Nanobody designs against a Paenibacillaceae anti-sigma regulatory factor

The target is an anti-sigma regulatory factor from Paenibacillaceae, with this sequence: MEMELFNISRLSDAIYARQRGREMAKEIGFGIVDQTRIAFTISELTNSTATMHEMSHLMIGRLESEKGEAGIELTLVGEDNCFLDLELKWIAVWSEEWDITVNRKRGTCFSLRKWIPLPYGMETTSMKMQHFALGEE

The starting nanobody, numbered sequentially along its chain, is: EVKLVESGGGLVQPGGSLRLSCAASGSIDSLGLMGWYRQTPGKQRDLVADISERGRKDYGDSVKGRFTISRDNTKNTVYLQMNSLKPEDTAVYYCYGYDLGEDSYWGQGTQVTVSS

The predicted pose of the binder on its target:
């Protein structure tokens, strides 16, 4: 796995991370629409820390599943209050499109994963993970 | 249903300018992201520019410094000011709309032709 770290403390940091995330999505092989959606998600994910002058760390990583699917992972790490603007309402909205993990050990961490869609007729993993995150065992 | 309707395309000389607009109509209050893609025959669509509801912009490398995107959230309308046009900008320009957790929306496209 390869990842890049971004320290987000102001708007210019978030703008750079969005641009870099779009480039990484292209390099991974995401289609043009998903490149845009990934960039938009980075911008929204980092918005509160960039505008409230809080420190956070964004990690953008490349993924490969056991099946060989390529993907991207966005991980935002910060103090608990930097995630208050990312309330459960926002998590529910993002889970419609992203596979989400929340880790509260040693700070609060949101990890969002998106996979390159499988060819027509194959199962999409993100739809199943979305429903799993809404309380399925 | 949300519909995206483009206007403002046409024929222009190299070095000229055009302004595209795209209005979103239907049963949606606002789109979190609106923008423009373009496509030449035989190639995939490329990003031209997008702009979020918060006003954050992104541009394709080939148009930076020449094109300016803006939006009017009260009209759900996005605008693309295209200056210093080159023959390489000839393409069908598609309006695009999107918000997290929703489907994507595409306009029908408007032709821009730059030739002497």
């Amino acid at each position: 796995m390869e990842m890049e770290l971004f320290n987000i403390s102001r708007l210019s940091d978030a703008i750079y991370a969005r641009q870099r995330g779009r480039e990484m999505a292209k390099e991974i092989g995401f289609g043009i629409v998903d490149q845009t959606r990934i960039a938009f998600t980075i911008s929204e994910l980092t918005n509160s820390t960039a505008t409230m002058h809080e420190m956070s760390h964004l990690m953008i990583g490349r993924l490969e599943s056991e099946k060989g699917e390529a993907g991207i992972e966005l991980t935002l790490v910060g103090e608990d209050n930097c995630f208050l603007d990312l309330e459960l309402k926002w998590i529910a909205v993002w889970s419609e499109e992203w596979d989400i993990t929340v880790n509260r050990k040693r700070g609060t961490c949101f990890s969002l994963r998106k996979w390159i869609p499988l060819p027509y007729g194959m199962e999409t993993t993100s739809m199943k993970m979305q429903h799993f995150a809404l309380g399925e065992e | 249903e949300v519909k995206l309707v483009e206007s403002g395309g046409g024929l222009v000389q190299p070095g000229g300018s055009l302004r595209l607009s795209c209005a979103a109509s239907g049963s949606i209050d606002s789109l979190g992201l609106m923008g423009w893609y373009r496509q030449t025959p035989g190639k995939q669509r490329d990003l031209v520019a997008d702009i979020s509801e918060r006003g954050r912009k992104d541009y394709g490398d080939s148009v930076k410094g020449r094109f300016t995107i803006s939006r009017d959230n009260t009209k759900n309308t996005v605008y693309l000011q295209m200056n210093s046009l080159k023959p390489e900008d000839t393409a069908v320009y598609y309006c695009y709309g999107y918000d997290l957790g929703e489907d994507s929306y595409w306009g029908q496209g408007t032709q821009v032709t730059v030739s002497s």

All structures and binding outcomes here are computational predictions, not assay results.

Here's what Asp58Ile + Tyr98Ala does to the starting binder, the initial baseline: it lowers predicted affinity. The substitutions remove a CDR2 salt bridge to target Arg22 and a CDR3 ring that lies against target Arg37, Phe40 and Glu97. The mutant has no reliable pose, and either loss could be responsible.

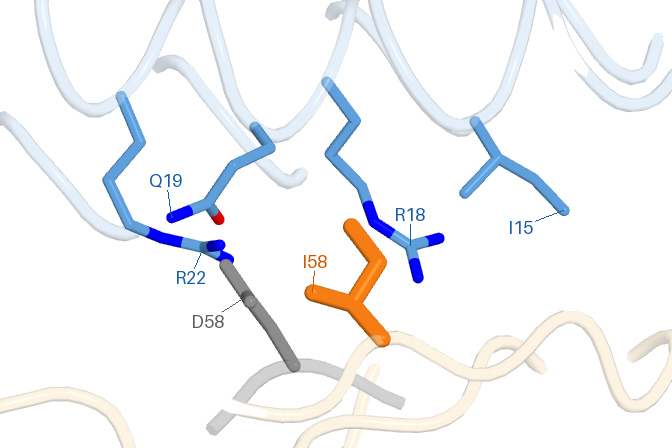
Asp58Ile near target Arg18 and Arg22, with the old side chain in gray, the new one in orange and target residues in blue. Dashes in these pictures mark polar contacts in a single prediction; the discussion ignores those that don't recur across predictions.

Introducing Arg54Pro into CDR2 lowers the binder's predicted affinity. Arg54 pairs with target Glu44 and rests against Asn47. Proline has neither the charge nor the reach for this and may also distort the loop, though the mutant's pose is too uncertain to tell.

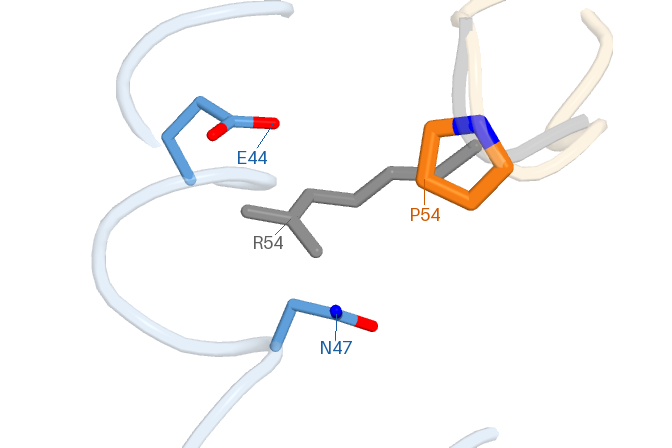
Arg54Pro beside target Glu44 and Asn47.

Predicted affinity for the Arg54Tyr + Ser104Asp mutant goes down. Tyrosine cannot form the salt bridge to target Glu44, and aspartate replaces a CDR3 serine that hydrogen-bonds to target Arg37. No dependable pose shows whether the new acid finds that arginine.

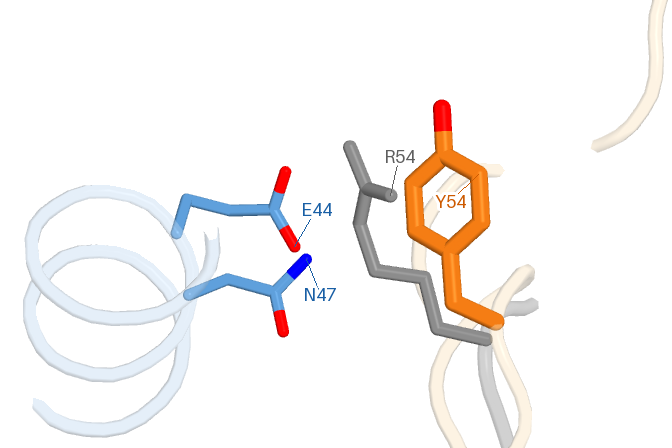
Arg54Tyr with target Glu44 and Asn47.

The computed effect of Asp50Tyr + Arg54Gln on binding is strongly unfavorable. In the baseline, these CDR2 residues pair with target Arg22 and Glu44, respectively. Neutralizing both plausibly costs electrostatic attraction, but the mutant cannot be placed with confidence.

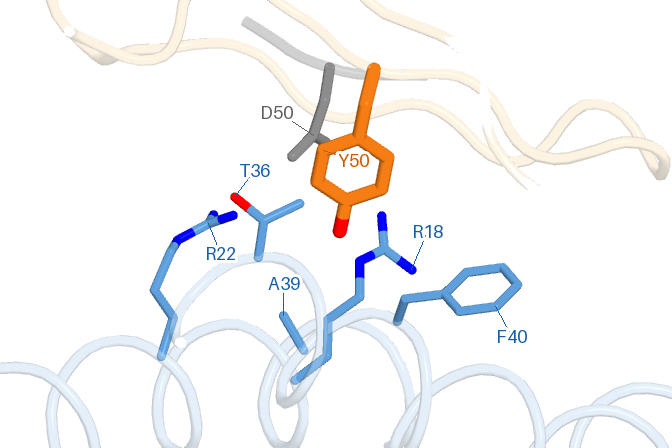
Asp50Tyr among target Arg18, Arg22, Thr36 and Phe40.

Here's what Arg56Thr + Leu100Gly does: it raises predicted affinity. In CDR2, Arg56 contacts target Leu11 and Asn47, whereas threonine only brushes Ile15, Arg18 and Ser43. In CDR3, Gly100 trades leucine's packing on target Phe40 and Trp94 for a backbone hydrogen bond to Trp94. The backbone of binder Glu102 also bonds to target Arg37, although its side chain comes near the like-charged Glu96. Smaller residues may let the loops settle better, but neither substitution is tested alone. This mutant becomes the baseline.

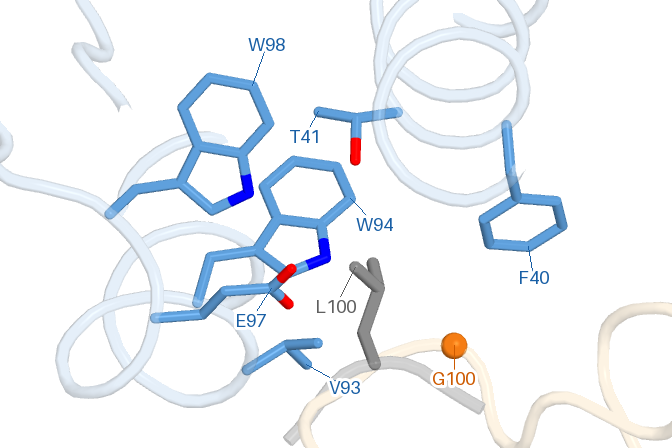
Leu100Gly near target Phe40, Trp94 and Glu97.

Introducing Ser52Tyr raises predicted affinity substantially. This CDR2 serine hardly reaches target Phe40, while the tyrosine packs against Arg18, Phe40 and Ser43. Binder framework residues Tyr37 and Arg45 gain contacts with target Arg22 and Ile32, respectively. Filling the space beside Phe40 appears to outweigh a lost salt bridge between binder Asp50 and target Arg18. Tyr52 joins the baseline.

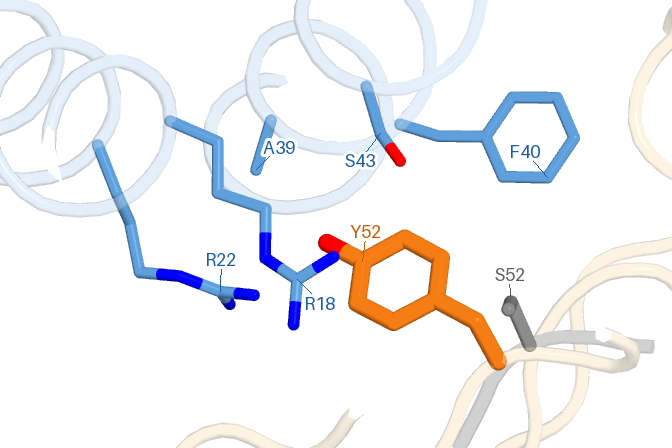
Ser52Tyr with target Arg18, Phe40 and Ser43.

Predicted affinity for the Tyr98Arg + Glu102Asp mutant drops sharply. The first substitution puts a positive charge where a ring lies on target Arg37 and Phe40, and the second shortens the acid next to target Glu96. Repulsion from Arg37 is plausible, but there is no trustworthy pose to support it.

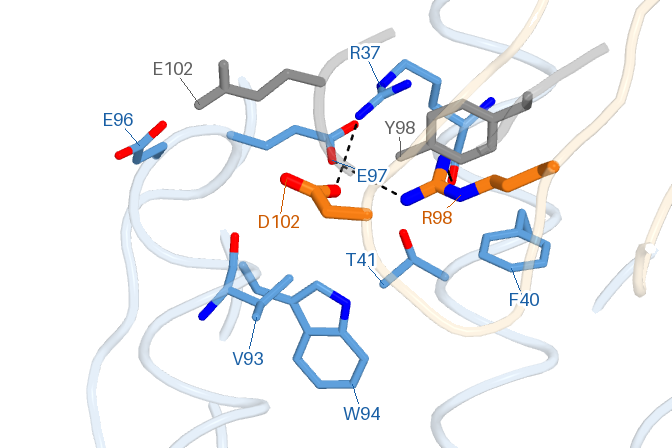
Tyr98Arg + Glu102Asp near target Arg37, Phe40 and Glu96.

The modelled effect of Asp58Asn on binding is strongly unfavorable. Asp58 forms salt bridges with target Arg18 and Arg22 and a hydrogen bond with Gln19, while asparagine manages only a hydrogen bond to Arg18. Since the two side chains are nearly the same shape, the negative charge is probably what matters.

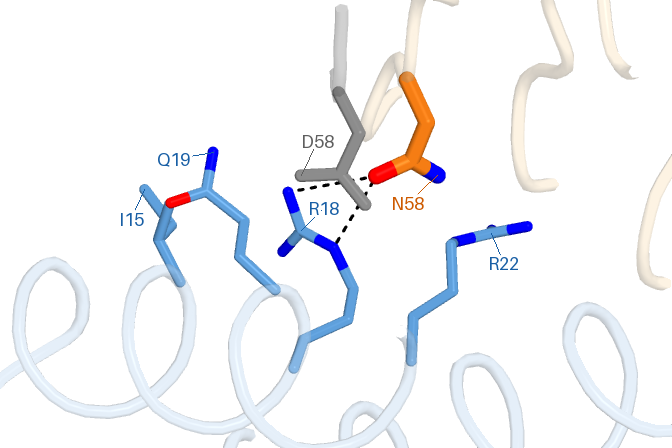
Asp58Asn facing target Arg18, Gln19 and Arg22.

Here's what Tyr98Ala does on its own: it greatly lowers predicted affinity. The ring covers target Arg37 and Phe40, whereas alanine just grazes Arg37. The bonds from binder Glu102 to target Arg37 and from binder Arg54 to target Glu44 also disappear, suggesting that Tyr98 helps seat the whole nanobody.

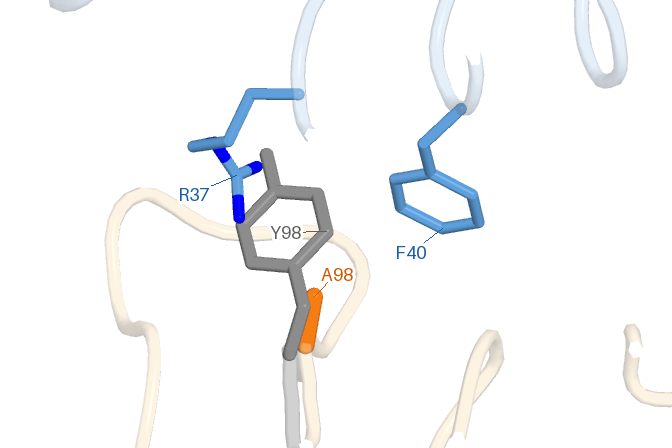
Tyr98Ala beside target Arg37 and Phe40.

Introducing Tyr52Arg lowers predicted affinity. Arginine still packs against target Arg18 and Phe40, but it loses Ser43 and brings positive charge close to Arg18 and Arg22. That repulsion likely contributes to the decline, and the framework contacts gained with Tyr52 are also lost.

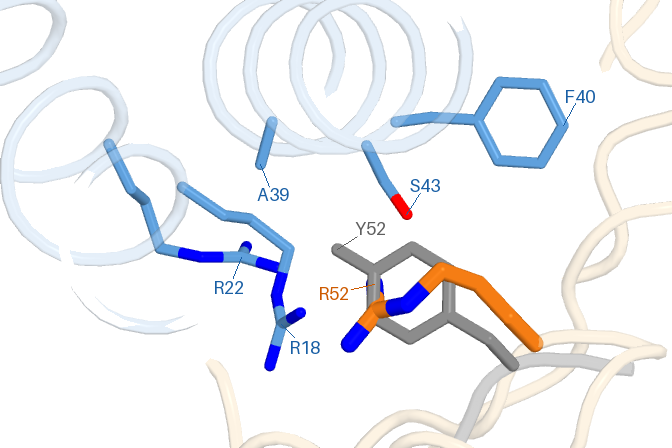
Tyr52Arg near target Arg18, Arg22 and Phe40.

Predicted affinity for the Tyr96Arg + Ser104Pro mutant falls steeply. In CDR3, Tyr96 rests on target Thr36 and Ser104 hydrogen-bonds to target Arg37. Arginine adds charge near that basic residue, while proline removes the hydroxyl and constrains the backbone. With no reliable pose, the cause remains open.

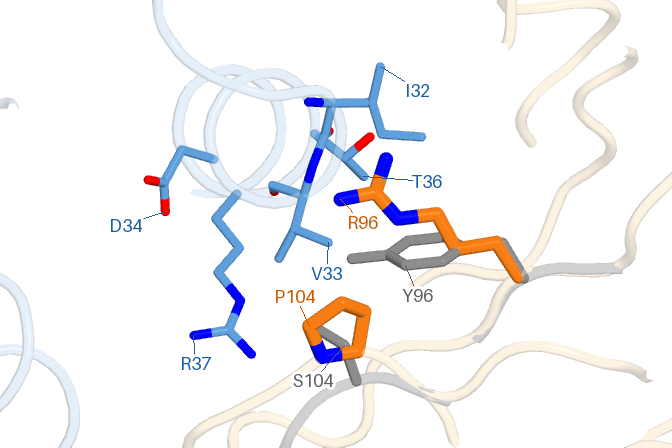
Tyr96Arg + Ser104Pro laid onto the baseline's pose, near target Val33, Thr36 and Arg37.

The computed effect of Tyr52Asp + Thr56His on binding is strongly unfavorable. Asp52 makes a salt bridge with target Arg18 but gives up the ring's packing, including that on Phe40. His56 keeps threonine's contacts with target Leu11 and Ile15 but loses its hydrogen bond to Arg18. The new ion pair apparently cannot offset these and other losses.

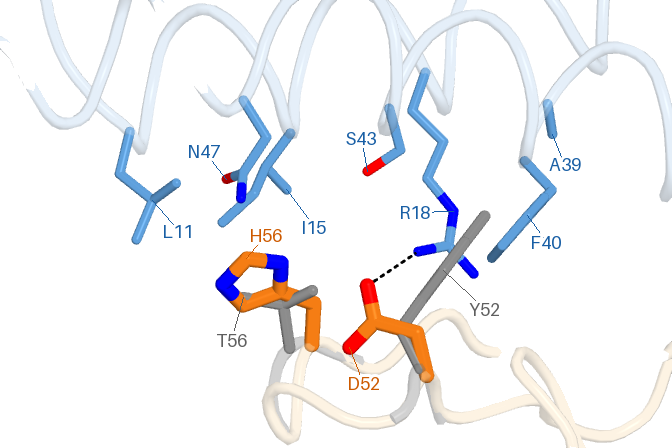
Tyr52Asp + Thr56His with target Leu11, Ile15, Arg18 and Phe40.

Here's what Tyr52Lys does: it markedly lowers predicted affinity. Lysine retains packing on target Phe40 and Ser43, hydrogen-bonds to Ser43 and pairs with Glu44. However, it leaves Arg18, and binder Arg54 loses target Asn47 and approaches the like-charged Lys89. As with arginine, a positive charge at position 52 seems to unsettle neighboring contacts.

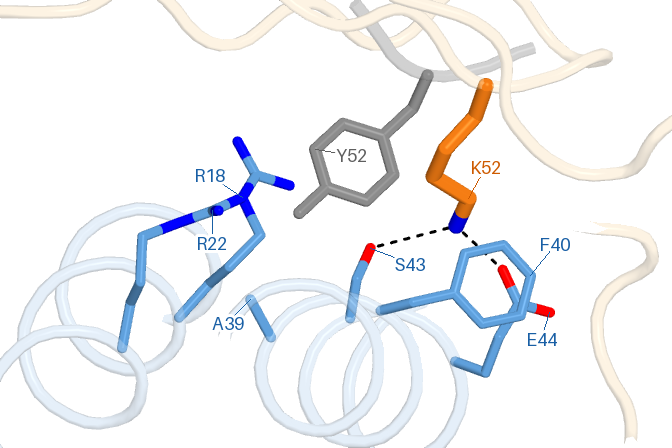
Tyr52Lys near target Arg18, Phe40, Ser43 and Glu44.

Introducing Leu33Tyr into CDR1 leaves predicted affinity about the same. Tyrosine preserves leucine's packing on target Thr36 and Phe40 and adds a hydrogen bond to Arg22. Meanwhile, binder Asp58 loses its salt bridge to that arginine and some framework packing on target Ile32 goes, so the changes may cancel. The baseline keeps leucine.

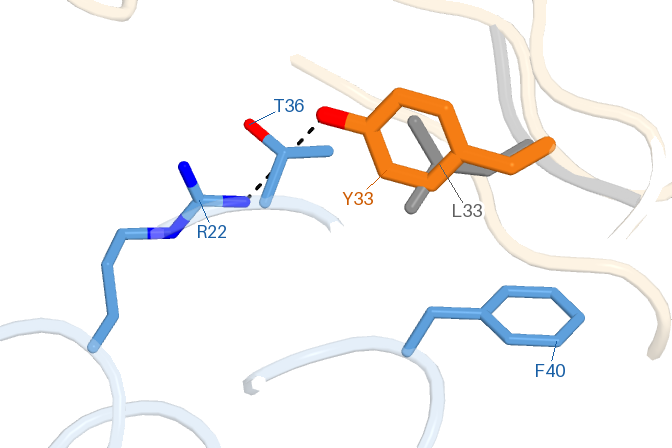
Leu33Tyr with target Arg22, Thr36 and Phe40.

Predicted affinity for the Gly32Phe + Asp58Asn mutant goes down sharply. Gly32 in CDR1 makes only glancing contact with target Phe40, and no dependable pose shows where a ring would fit. Asp58Asn, which removes the salt bridges to target Arg18 and Arg22, is very costly alone, so this says little about Phe32.

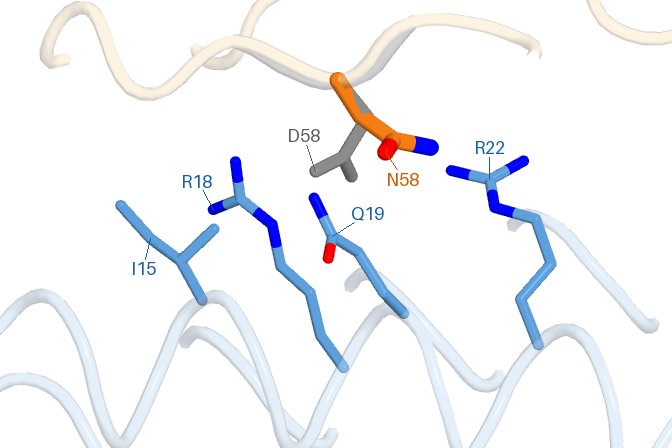
Asp58Asn laid onto the baseline's pose, beside target Arg18, Gln19 and Arg22.

The modelled effect of Tyr52Gln + Lys57Tyr on binding is favorable. Gln52 keeps the packing on target Arg18 and Phe40 and adds hydrogen bonds to Arg18, Glu44 and the Phe40 backbone. Its neutral amide can both donate and accept, which suits a site between opposite charges. Tyr57 packs on target Ile15, and its backbone bonds to Gln19 where lysine's bonded to Arg18. Binder Asp50 takes over the salt bridge to target Arg18 from Asp58, while binder Arg54 exchanges target Glu44 for hydrogen bonds to Thr46 and the Ser43 backbone. The credit cannot be divided, and both substitutions enter the baseline.

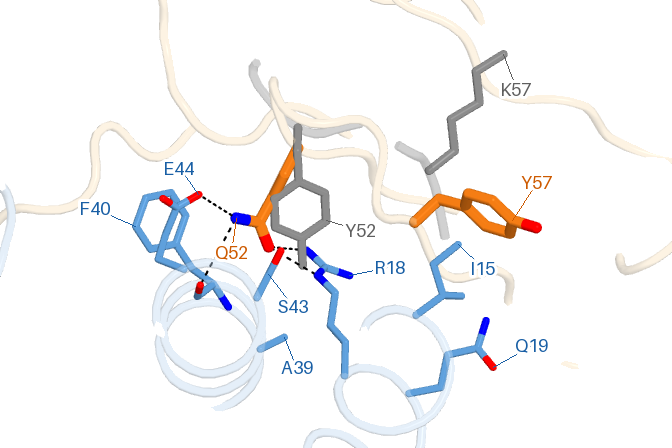
Tyr52Gln + Lys57Tyr among target Ile15, Arg18, Gln19, Phe40 and Glu44.

Here's what Thr56Phe + Tyr57Gln does: it lowers predicted affinity. Phe56 extends threonine's packing to target Leu11 and Arg18 but cannot keep its hydrogen bond to Ser43. Gln57 loses target Ile15 and Gln19 and scarcely meets Arg18. Binder Arg54 returns to target Glu44 at the expense of its newer hydrogen bonds, so the loop may fit less precisely.

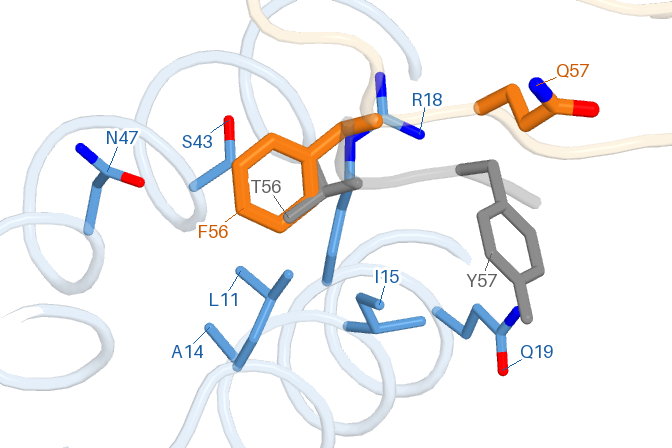
Thr56Phe + Tyr57Gln near target Leu11, Ile15, Arg18, Gln19 and Ser43.

Introducing Tyr57Lys + Asp99Tyr greatly lowers predicted affinity. Lys57 gives up target Ile15 and Gln19 and finds no lasting partner. In CDR3, Tyr99 packs on target Val93, whereas aspartate only skims Trp90. Binder Gln52 and Arg54 also lose their bonds to the target backbone. The result is consistent with a useful role for Tyr57, though Tyr99 could share the blame.

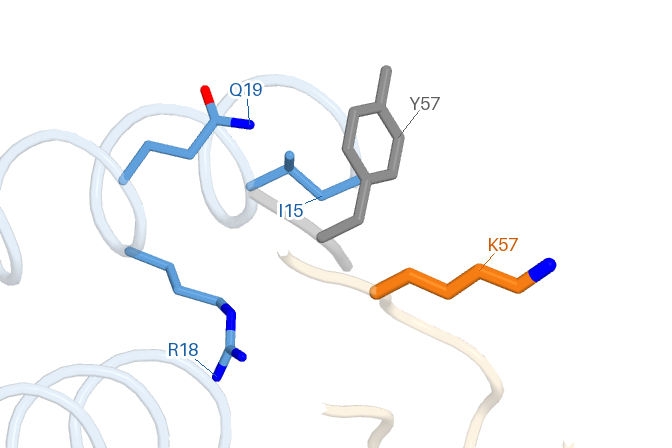
Tyr57Lys beside target Ile15, Arg18 and Gln19.

The best design combines Ser52Gln, Arg56Thr, Lys57Tyr and Leu100Gly. It has a confidently modelled interface and is predicted to bind far better than the starting nanobody. Its sequence is: EVKLVESGGGLVQPGGSLRLSCAASGSIDSLGLMGWYRQTPGKQRDLVADIQERGTYDYGDSVKGRFTISRDNTKNTVYLQMNSLKPEDTAVYYCYGYDGGEDSYWGQGTQVTVSS

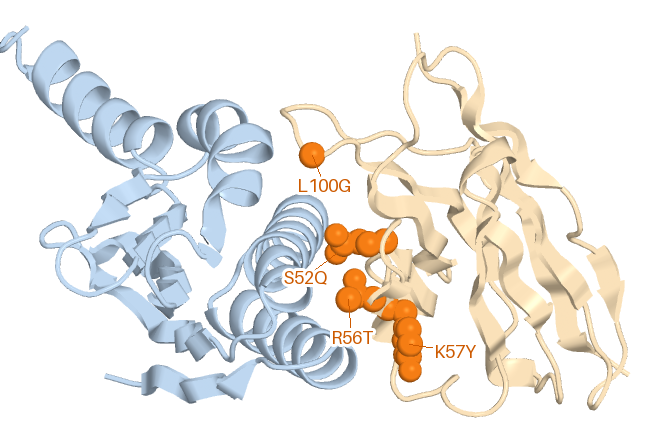
The final complex, with the target in pale blue, the binder in pale orange and side chains that differ from the start as orange spheres.

The predictions favor a binder that surrounds target Phe40 and answers Arg18 and Arg22 with negative charge. That means keeping the aromatic Tyr98 against target Arg37 and Phe40, and the acidic Asp58 together with its neighbor Asp50. Binder position 52 does best with a neutral side chain long enough to pack on target Arg18 and Phe40: tyrosine, or glutamine paired with Tyr57. Arg54 supplies reach and hydrogen bonding near target Asn47, and position 33 accepts leucine or tyrosine. The small Thr56 and Gly100, and the Tyr57 ring against target Ile15, are favored too, though only on the evidence of paired substitutions.

The predictions argue against positive charge at binder position 52, neutralizing Asp58, trimming Tyr98 and putting proline at 54. They also caution against chasing a new salt bridge at the expense of the packing and hydrogen bonds around it.